User: The target is an alpha/beta hydrolase family protein from Actinomycetes, and the site is made almost entirely of loops. The binder is an 84-residue minibinder.

Target: MAGELTRWAGTGESSPGARRVLVLPGAGYNASMPGLALPMRALTLDGWDVWHAQWSLSGGSREDARGVVEGVLSQWDTGQSGPPDLVVGKSIGTMGAGWVADHGIPAVWTTPLLTDEGCVRDLARATAPALLVAGTEDAAWDDAAVARIEAPAHRIEGADHGWHTGDWRRELEVLRELTEAVAGFAAELR

Starting binder: MLKINVPEKYKQAVIAVKQKLSEMGVYKPLKRAIEASGKTDMTLDEFAEFAIEALAENGGGRYSYEQARAIVQEVIDNELRAQQ

Here is the predicted structure of the unmutated complex.
Amino acid sequence: MAGELTRWAGTGESSPGARRVLVLPGAGYNASMPGLALPMRALTLDGWDVWHAQWSLSGGSREDARGVVEGVLSQWDTGQSGPPDLVVGKSIGTMGAGWVADHGIPAVWTTPLLTDEGCVRDLARATAPALLVAGTEDAAWDDAAVARIEAPAHRIEGADHGWHTGDWRRELEVLRELTEAVAGFAAELR
Amino acid sequence: MLKINVPEKYKQAVIAVKQKLSEMGVYKPLKRAIEASGKTDMTLDEFAEFAIEALAENGGGRYSYEQARAIVQEVIDNELRAQQ
Repeated sequence: MAGELTRWAGTGESSPGARRVLVLPGAGYNASMPGLALPMRALTLDGWDVWHAQWSLSGGSREDARGVVEGVLSQWDTGQSGPPDLVVGKSIGTMGAGWVADHGIPAVWTTPLLTDEGCVRDLARATAPALLVAGTEDAAWDDAAVARIEAPAHRIEGADHGWHTGDWRRELEVLRELTEAVAGFAAELR
Repeated sequence: MLKINVPEKYKQAVIAVKQKLSEMGVYKPLKRAIEASGKTDMTLDEFAEFAIEALAENGGGRYSYEQARAIVQEVIDNELRAQQ
């Protein structure tokens, strides 16, 4: 199934000429879930024009998922003037790393697929600023891959691939830490 | 983080299942069940059974065992296919 671009209709409209962020969600972790919705809200409040992908990837191979991700990025290329000013990717959204590297786009990669060699290669060849964010219980994390990528990493204690810890009080703090990392990275782009 | 040994060709499938269950909020029950078993080496099928049970028993009543099995097996099948 193909994916599509959606302008996020949060609260209010972006200003003309606002910098644009493209959010690439996970396979089952969509833009309405807290680990994406909260950073997107923070970026909206900070003046970003927020766009996100929507897709259904169930029942397909990793190569099928890569094709869907690439299809959404092609929609951006044909429908927008120039690349976005920031990409925020989650999990399978890391398959956008090649396009990001090709266009020199700053990126925050949350729960990146560091166990996928293709993703690691693309993350490693990028030259624009990047930040990797993941929990210490995230099975997709790989220290050797991080060493190859050489981007800064922010680890969030106790969180797994879904930003869960099993303790709701700690999960609120996980989401705060994640949101601050994304918003802070974005604020330093000037 | 849960440490288990499975044959090398299945490591990516195990990682994908852990990722899926994490997104579904049931990774911690899976980790606890495997730790309680005392097993550090297991087949893919043994791991899958732990994952199926974790999802069925801790998914808030959303999934029968049959549905949990279908979910876990689909993740495994997609990963094995992608590696071939």

How do they meet?

Reply: The binder's helix 1 lies against target T115, A139, A140, D160 and H161. Its N-terminus and helix 2 meet target E137, while helix 4 reaches target G59, G60 and R62. All structures and binding effects here are computed, and would take experiments to confirm.

User: In helix 1, binder K18 rests against target A139. What does K18E do?

Reply: It is predicted to bind much worse, with no reliable pose. Glutamate may put a charge against alanine's methyl group, where lysine can offer its long hydrocarbon stem.

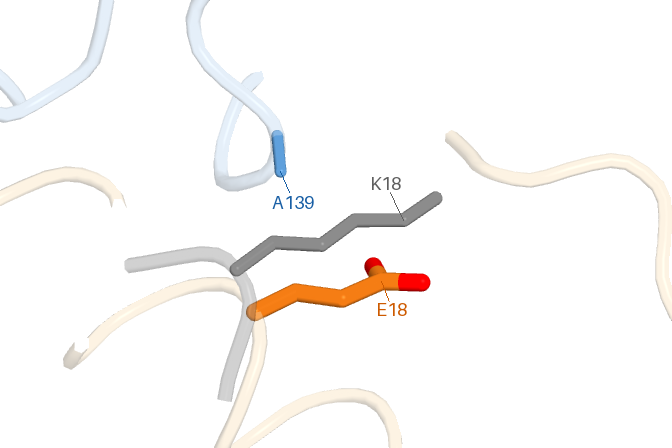
K18E beside target A139, with the old side chain gray, the new one orange and the target blue. Throughout, dashed lines are the polar contacts of just the one model drawn; some don't hold up in repeat predictions, and the text doesn't count them.

User: Binder S22, a turn along, touches target D160 and H161 and makes a backbone hydrogen bond to H164. What about S22N?

Reply: That is a large predicted loss. The mutant cannot be placed with confidence, perhaps because the amide needs more room than this target loop allows.

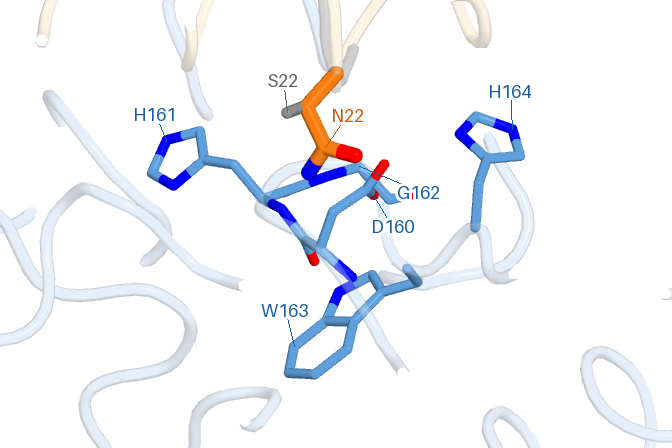
S22N overlaid on the earlier pose, near target D160, H161 and H164.

User: Its neighbor in the binder, E23, leans on target H161. How does E23S fare?

Reply: The swap is predicted to diminish binding sharply, leaving the contacts uncertain. Serine gives up both reach and charge, either of which could matter beside the histidine.

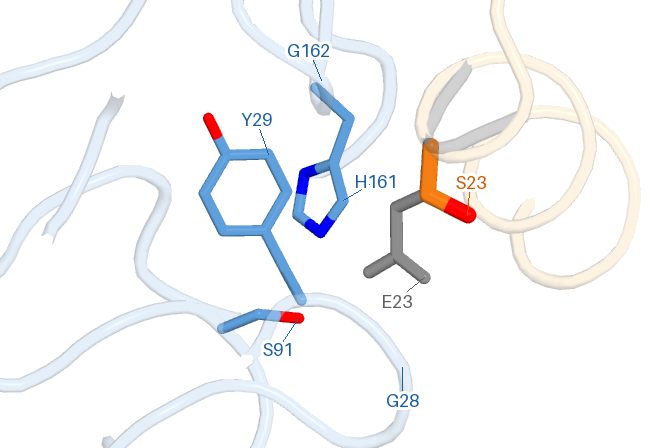
E23S overlaid on the earlier pose, near target G28, Y29 and H161.

User: In helix 4, binder E79 forms a salt bridge with target R62. And E79D?

Reply: It is predicted to bind far worse, and no clear pose emerges. Aspartate keeps the charge but is one carbon shorter, so the bridge may depend on reach.

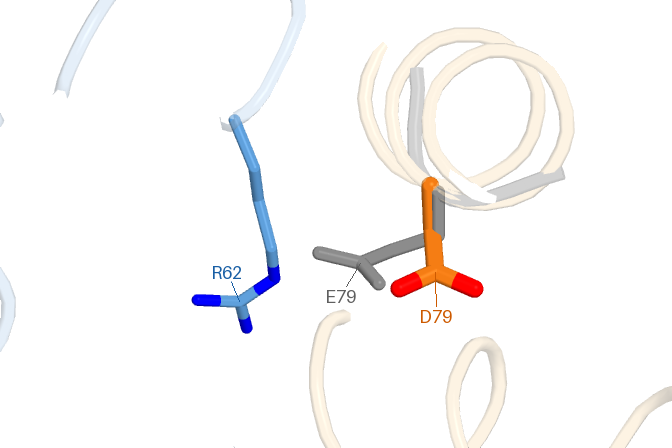
E79D overlaid on the earlier pose, beside target R62.

User: Binder M1, in the N-terminal loop, touches target E137 and A139, with a backbone hydrogen bond to E137. What follows from M1D?

Reply: A large predicted loss, with no dependable placement. A likely cause is trading a nonpolar side chain for a negative one beside the target's acidic E137 and D138.

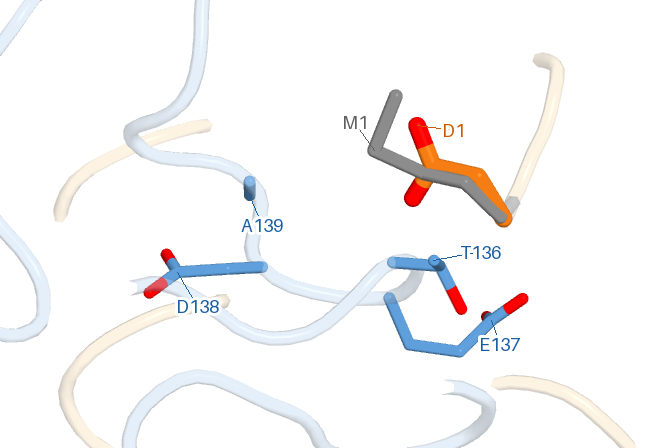
M1D overlaid on the earlier pose, near target E137, D138 and A139.

User: Back at binder E23, against target H161, what does E23V do?

Reply: This mutant is predicted to bind much worse, and its pose is unresolved. Valine, like serine, is short and uncharged, and its branching may also strain the helix.

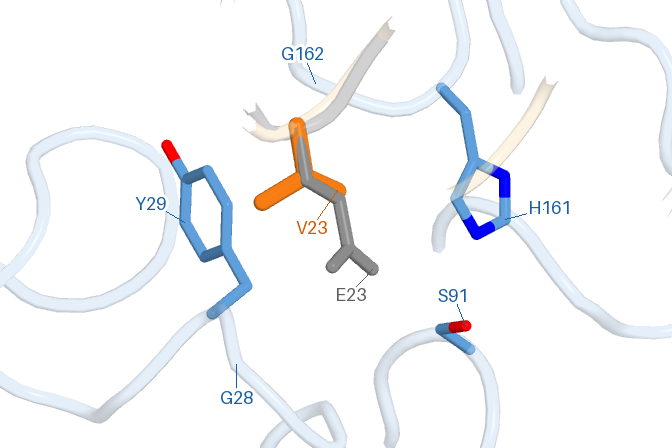
E23V overlaid on the earlier pose, near target G28, Y29 and H161.

User: Binder Q12, in helix 1, hydrogen-bonds to the backbone of target T115. How about Q12S?

Reply: It is predicted to diminish binding greatly. No trustworthy interface appears, and serine is probably too short to make that bond.

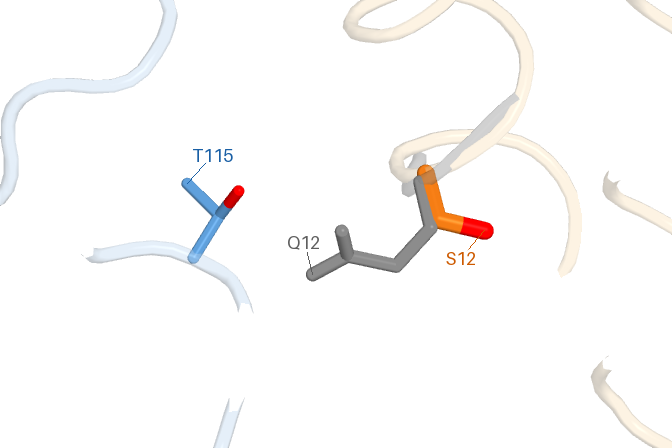
Q12S beside target T115.

User: S22Y puts an aromatic ring where the binder's serine meets target D160, H161 and H164. What happens?

Reply: The predicted loss is large, and the mutant's placement is uncertain. Like asparagine, tyrosine probably outgrows the space that serine occupies. The starting sequence remains the working design.

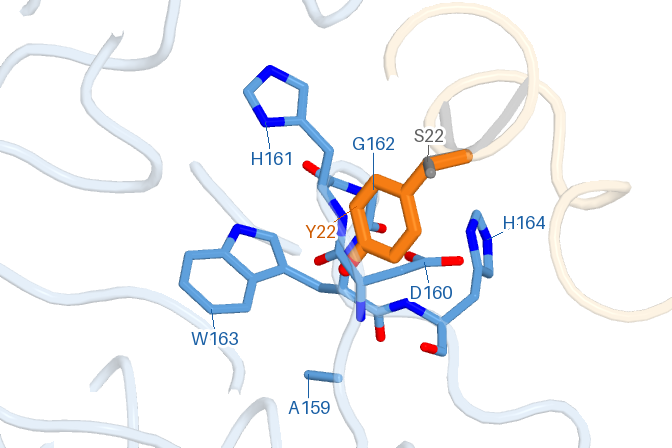
S22Y overlaid on the earlier pose, near target D160, H161, W163 and H164.

User: What if binder K18, on target A139, takes the swap K18L?

Reply: That is a large predicted gain, and the mutant becomes the working design. L18 keeps the A139 contact, while binder Y27 now touches and hydrogen-bonds to target E137. Leucine plausibly suits the alanine's methyl group better than charged lysine or glutamate does.

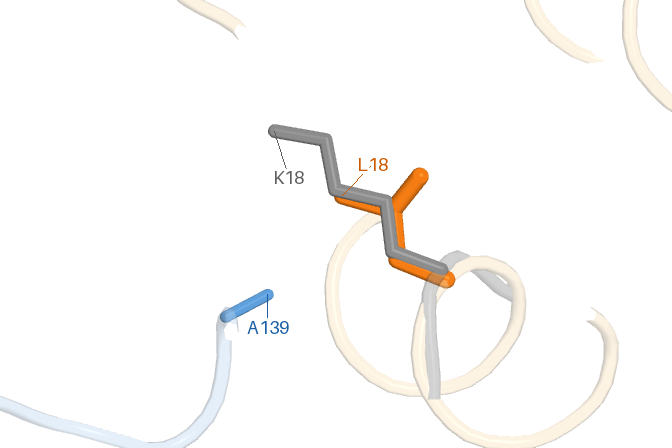
K18L beside target A139.

User: Binder A82, in helix 4, has no consistent contact with the target. What does A82E do?

Reply: Predicted binding is about the same, so the working design keeps alanine. E82 hydrogen-bonds to target S61 and to the backbone of R62 and E63, resting against the latter two. It also brings its negative charge close to that of E63, which may cancel the benefit of those bonds.

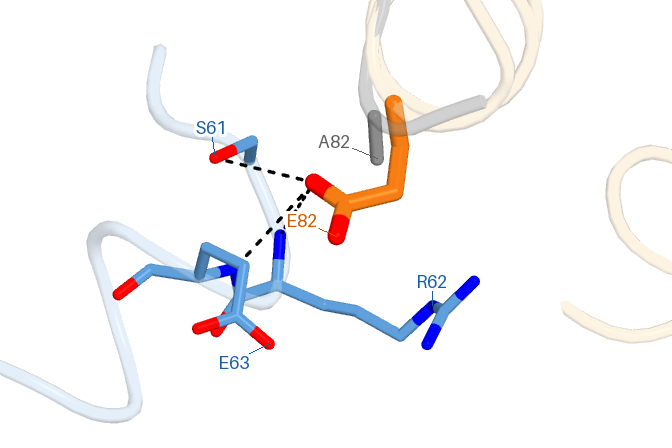
A82E near target S61, R62 and E63.

User: In the working design, K28 of helix 2 only grazes target E137, G158 and T165. How does K28V fare?

Reply: It is predicted to bind better, and joins K18L in the working design. V28 settles against target T165 and G166. A compact nonpolar side chain likely fits this stretch of loop more snugly than a long, flexible lysine.

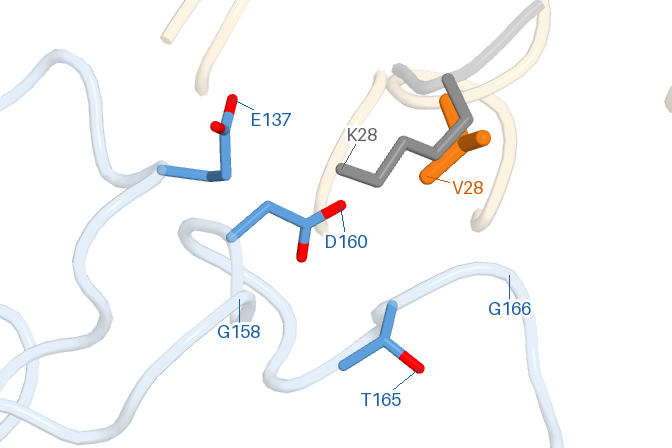
K28V near target E137, G158, T165 and G166.

User: Binder E23 now lies against target Y29 and H161. What about E23W?

Reply: That is a predicted loss, so glutamate stays. W23 touches target G28 instead of those two rings. Since serine, valine and tryptophan all fall short, glutamate's charge or its slender shape may be what suits this spot.

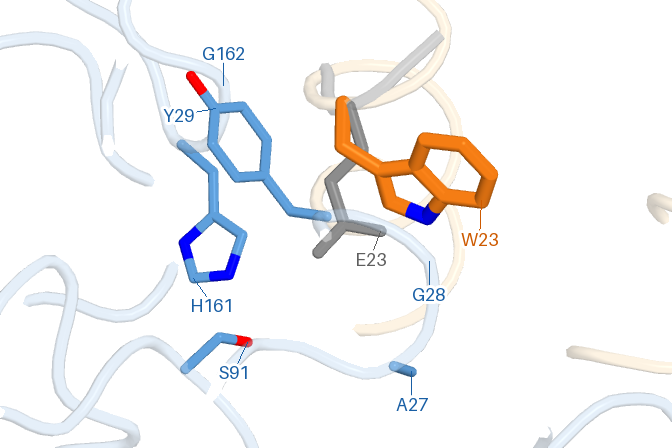
E23W near target G28, Y29 and H161.

User: Binder S22 still meets target D160, H161 and H164. And S22D?

Reply: The mutant is predicted to bind far worse, with no convincing pose. Aspartate is larger than serine, as asparagine and tyrosine are, so crowding is again plausible. Repulsion from target D160 could add to it.

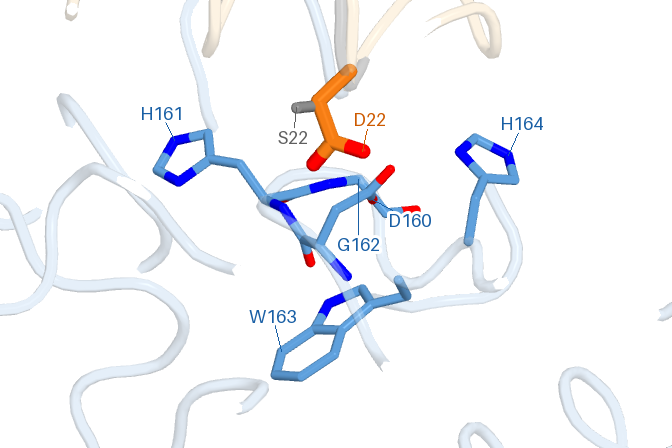
S22D overlaid on the earlier pose, near target D160, H161 and H164.

User: Binder L18 sits on target A139. What comes of L18Q?

Reply: The swap is predicted to diminish binding sharply, and its contacts cannot be assigned reliably. Glutamine is close to leucine in size but polar, which supports the idea that A139 favors a nonpolar partner. Leucine stays.

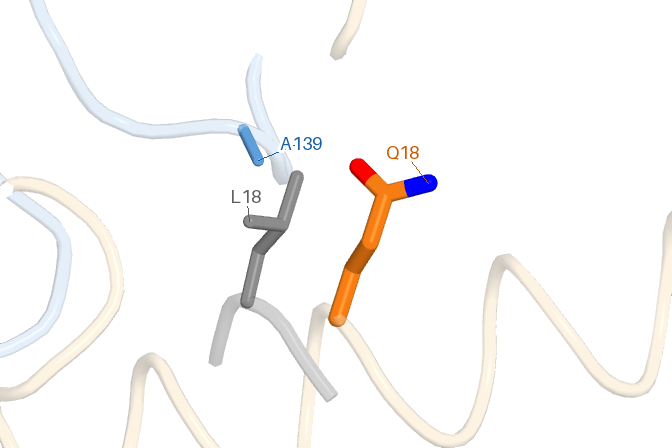
L18Q beside target A139.

User: Next along helix 1, binder Q19 touches target A140 and H161. What does Q19I do?

Reply: It is predicted to boost binding, and enters the working design. I19 touches the same two residues, probably offering a better nonpolar surface to the methyl group and the histidine ring. Elsewhere, binder M1 gains a contact with target D138, while binder N78 loses its hydrogen bond to the backbone of target G60.

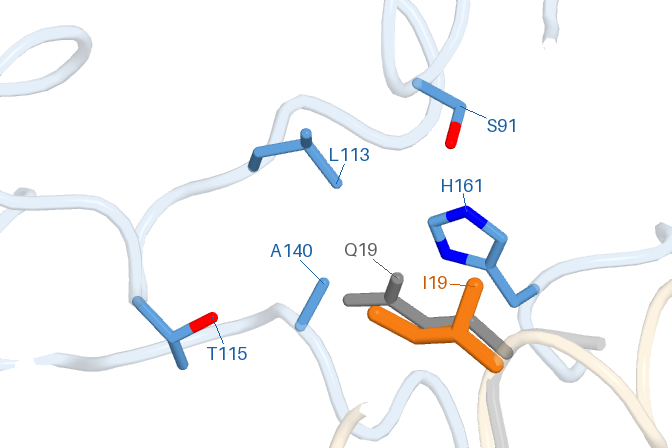
Q19I near target L113, A140 and H161.

User: Binder A33, in helix 2, makes no lasting contact with the target. How about A33K?

Reply: Predicted binding is essentially unchanged, and the swap is not carried forward. K33 also stays clear of the target, which is probably why it matters little. Binder N78 regains its bond to target G60 and binder E79 rests against target R62, but these distant shifts bring no clear benefit.

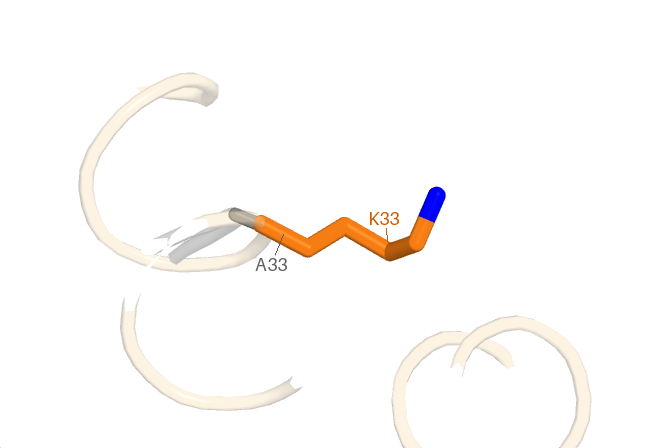
A33K, with no target residue close enough to be drawn.

User: Which design comes out best overall?

Reply: The one carrying K18L, Q19I and K28V. It is predicted to bind far better than the starting binder, and its interface is modelled with confidence.

Final binder: MLKINVPEKYKQAVIAVLIKLSEMGVYVPLKRAIEASGKTDMTLDEFAEFAIEALAENGGGRYSYEQARAIVQEVIDNELRAQQ

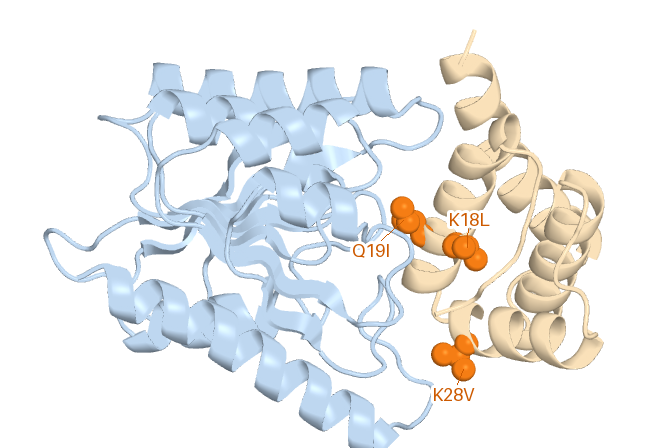
The final complex, with the target pale blue, the binder pale orange and the side chains from K18L, Q19I and K28V as orange spheres.

User: What does this target want from a binder?

Reply: The predictions favor aliphatic side chains against the target's loops: binder L18 on A139, I19 on A140 and H161, and V28 on T165 and G166. They also favor keeping the binder's small S22 beside target D160 and H161, its glutamate at 23, which ends up against target G28, and its M1 along target E137 to A139.

Polar links appear to need reach, as with binder Q12 to the backbone of target T115 and binder E79 to target R62. Binder I15 on target T115, and binder Y27 and K31 on target E137, complete the interface, though no swap tests them.

The predictions argue against shortening binder residues 12, 23 or 79, enlarging 22, placing tryptophan at 23, putting aspartate at 1, or using a polar or charged side chain at 18. Extra hydrogen bonds at the edge, as from binder E82, bring no predicted gain here, possibly because a like charge sits nearby.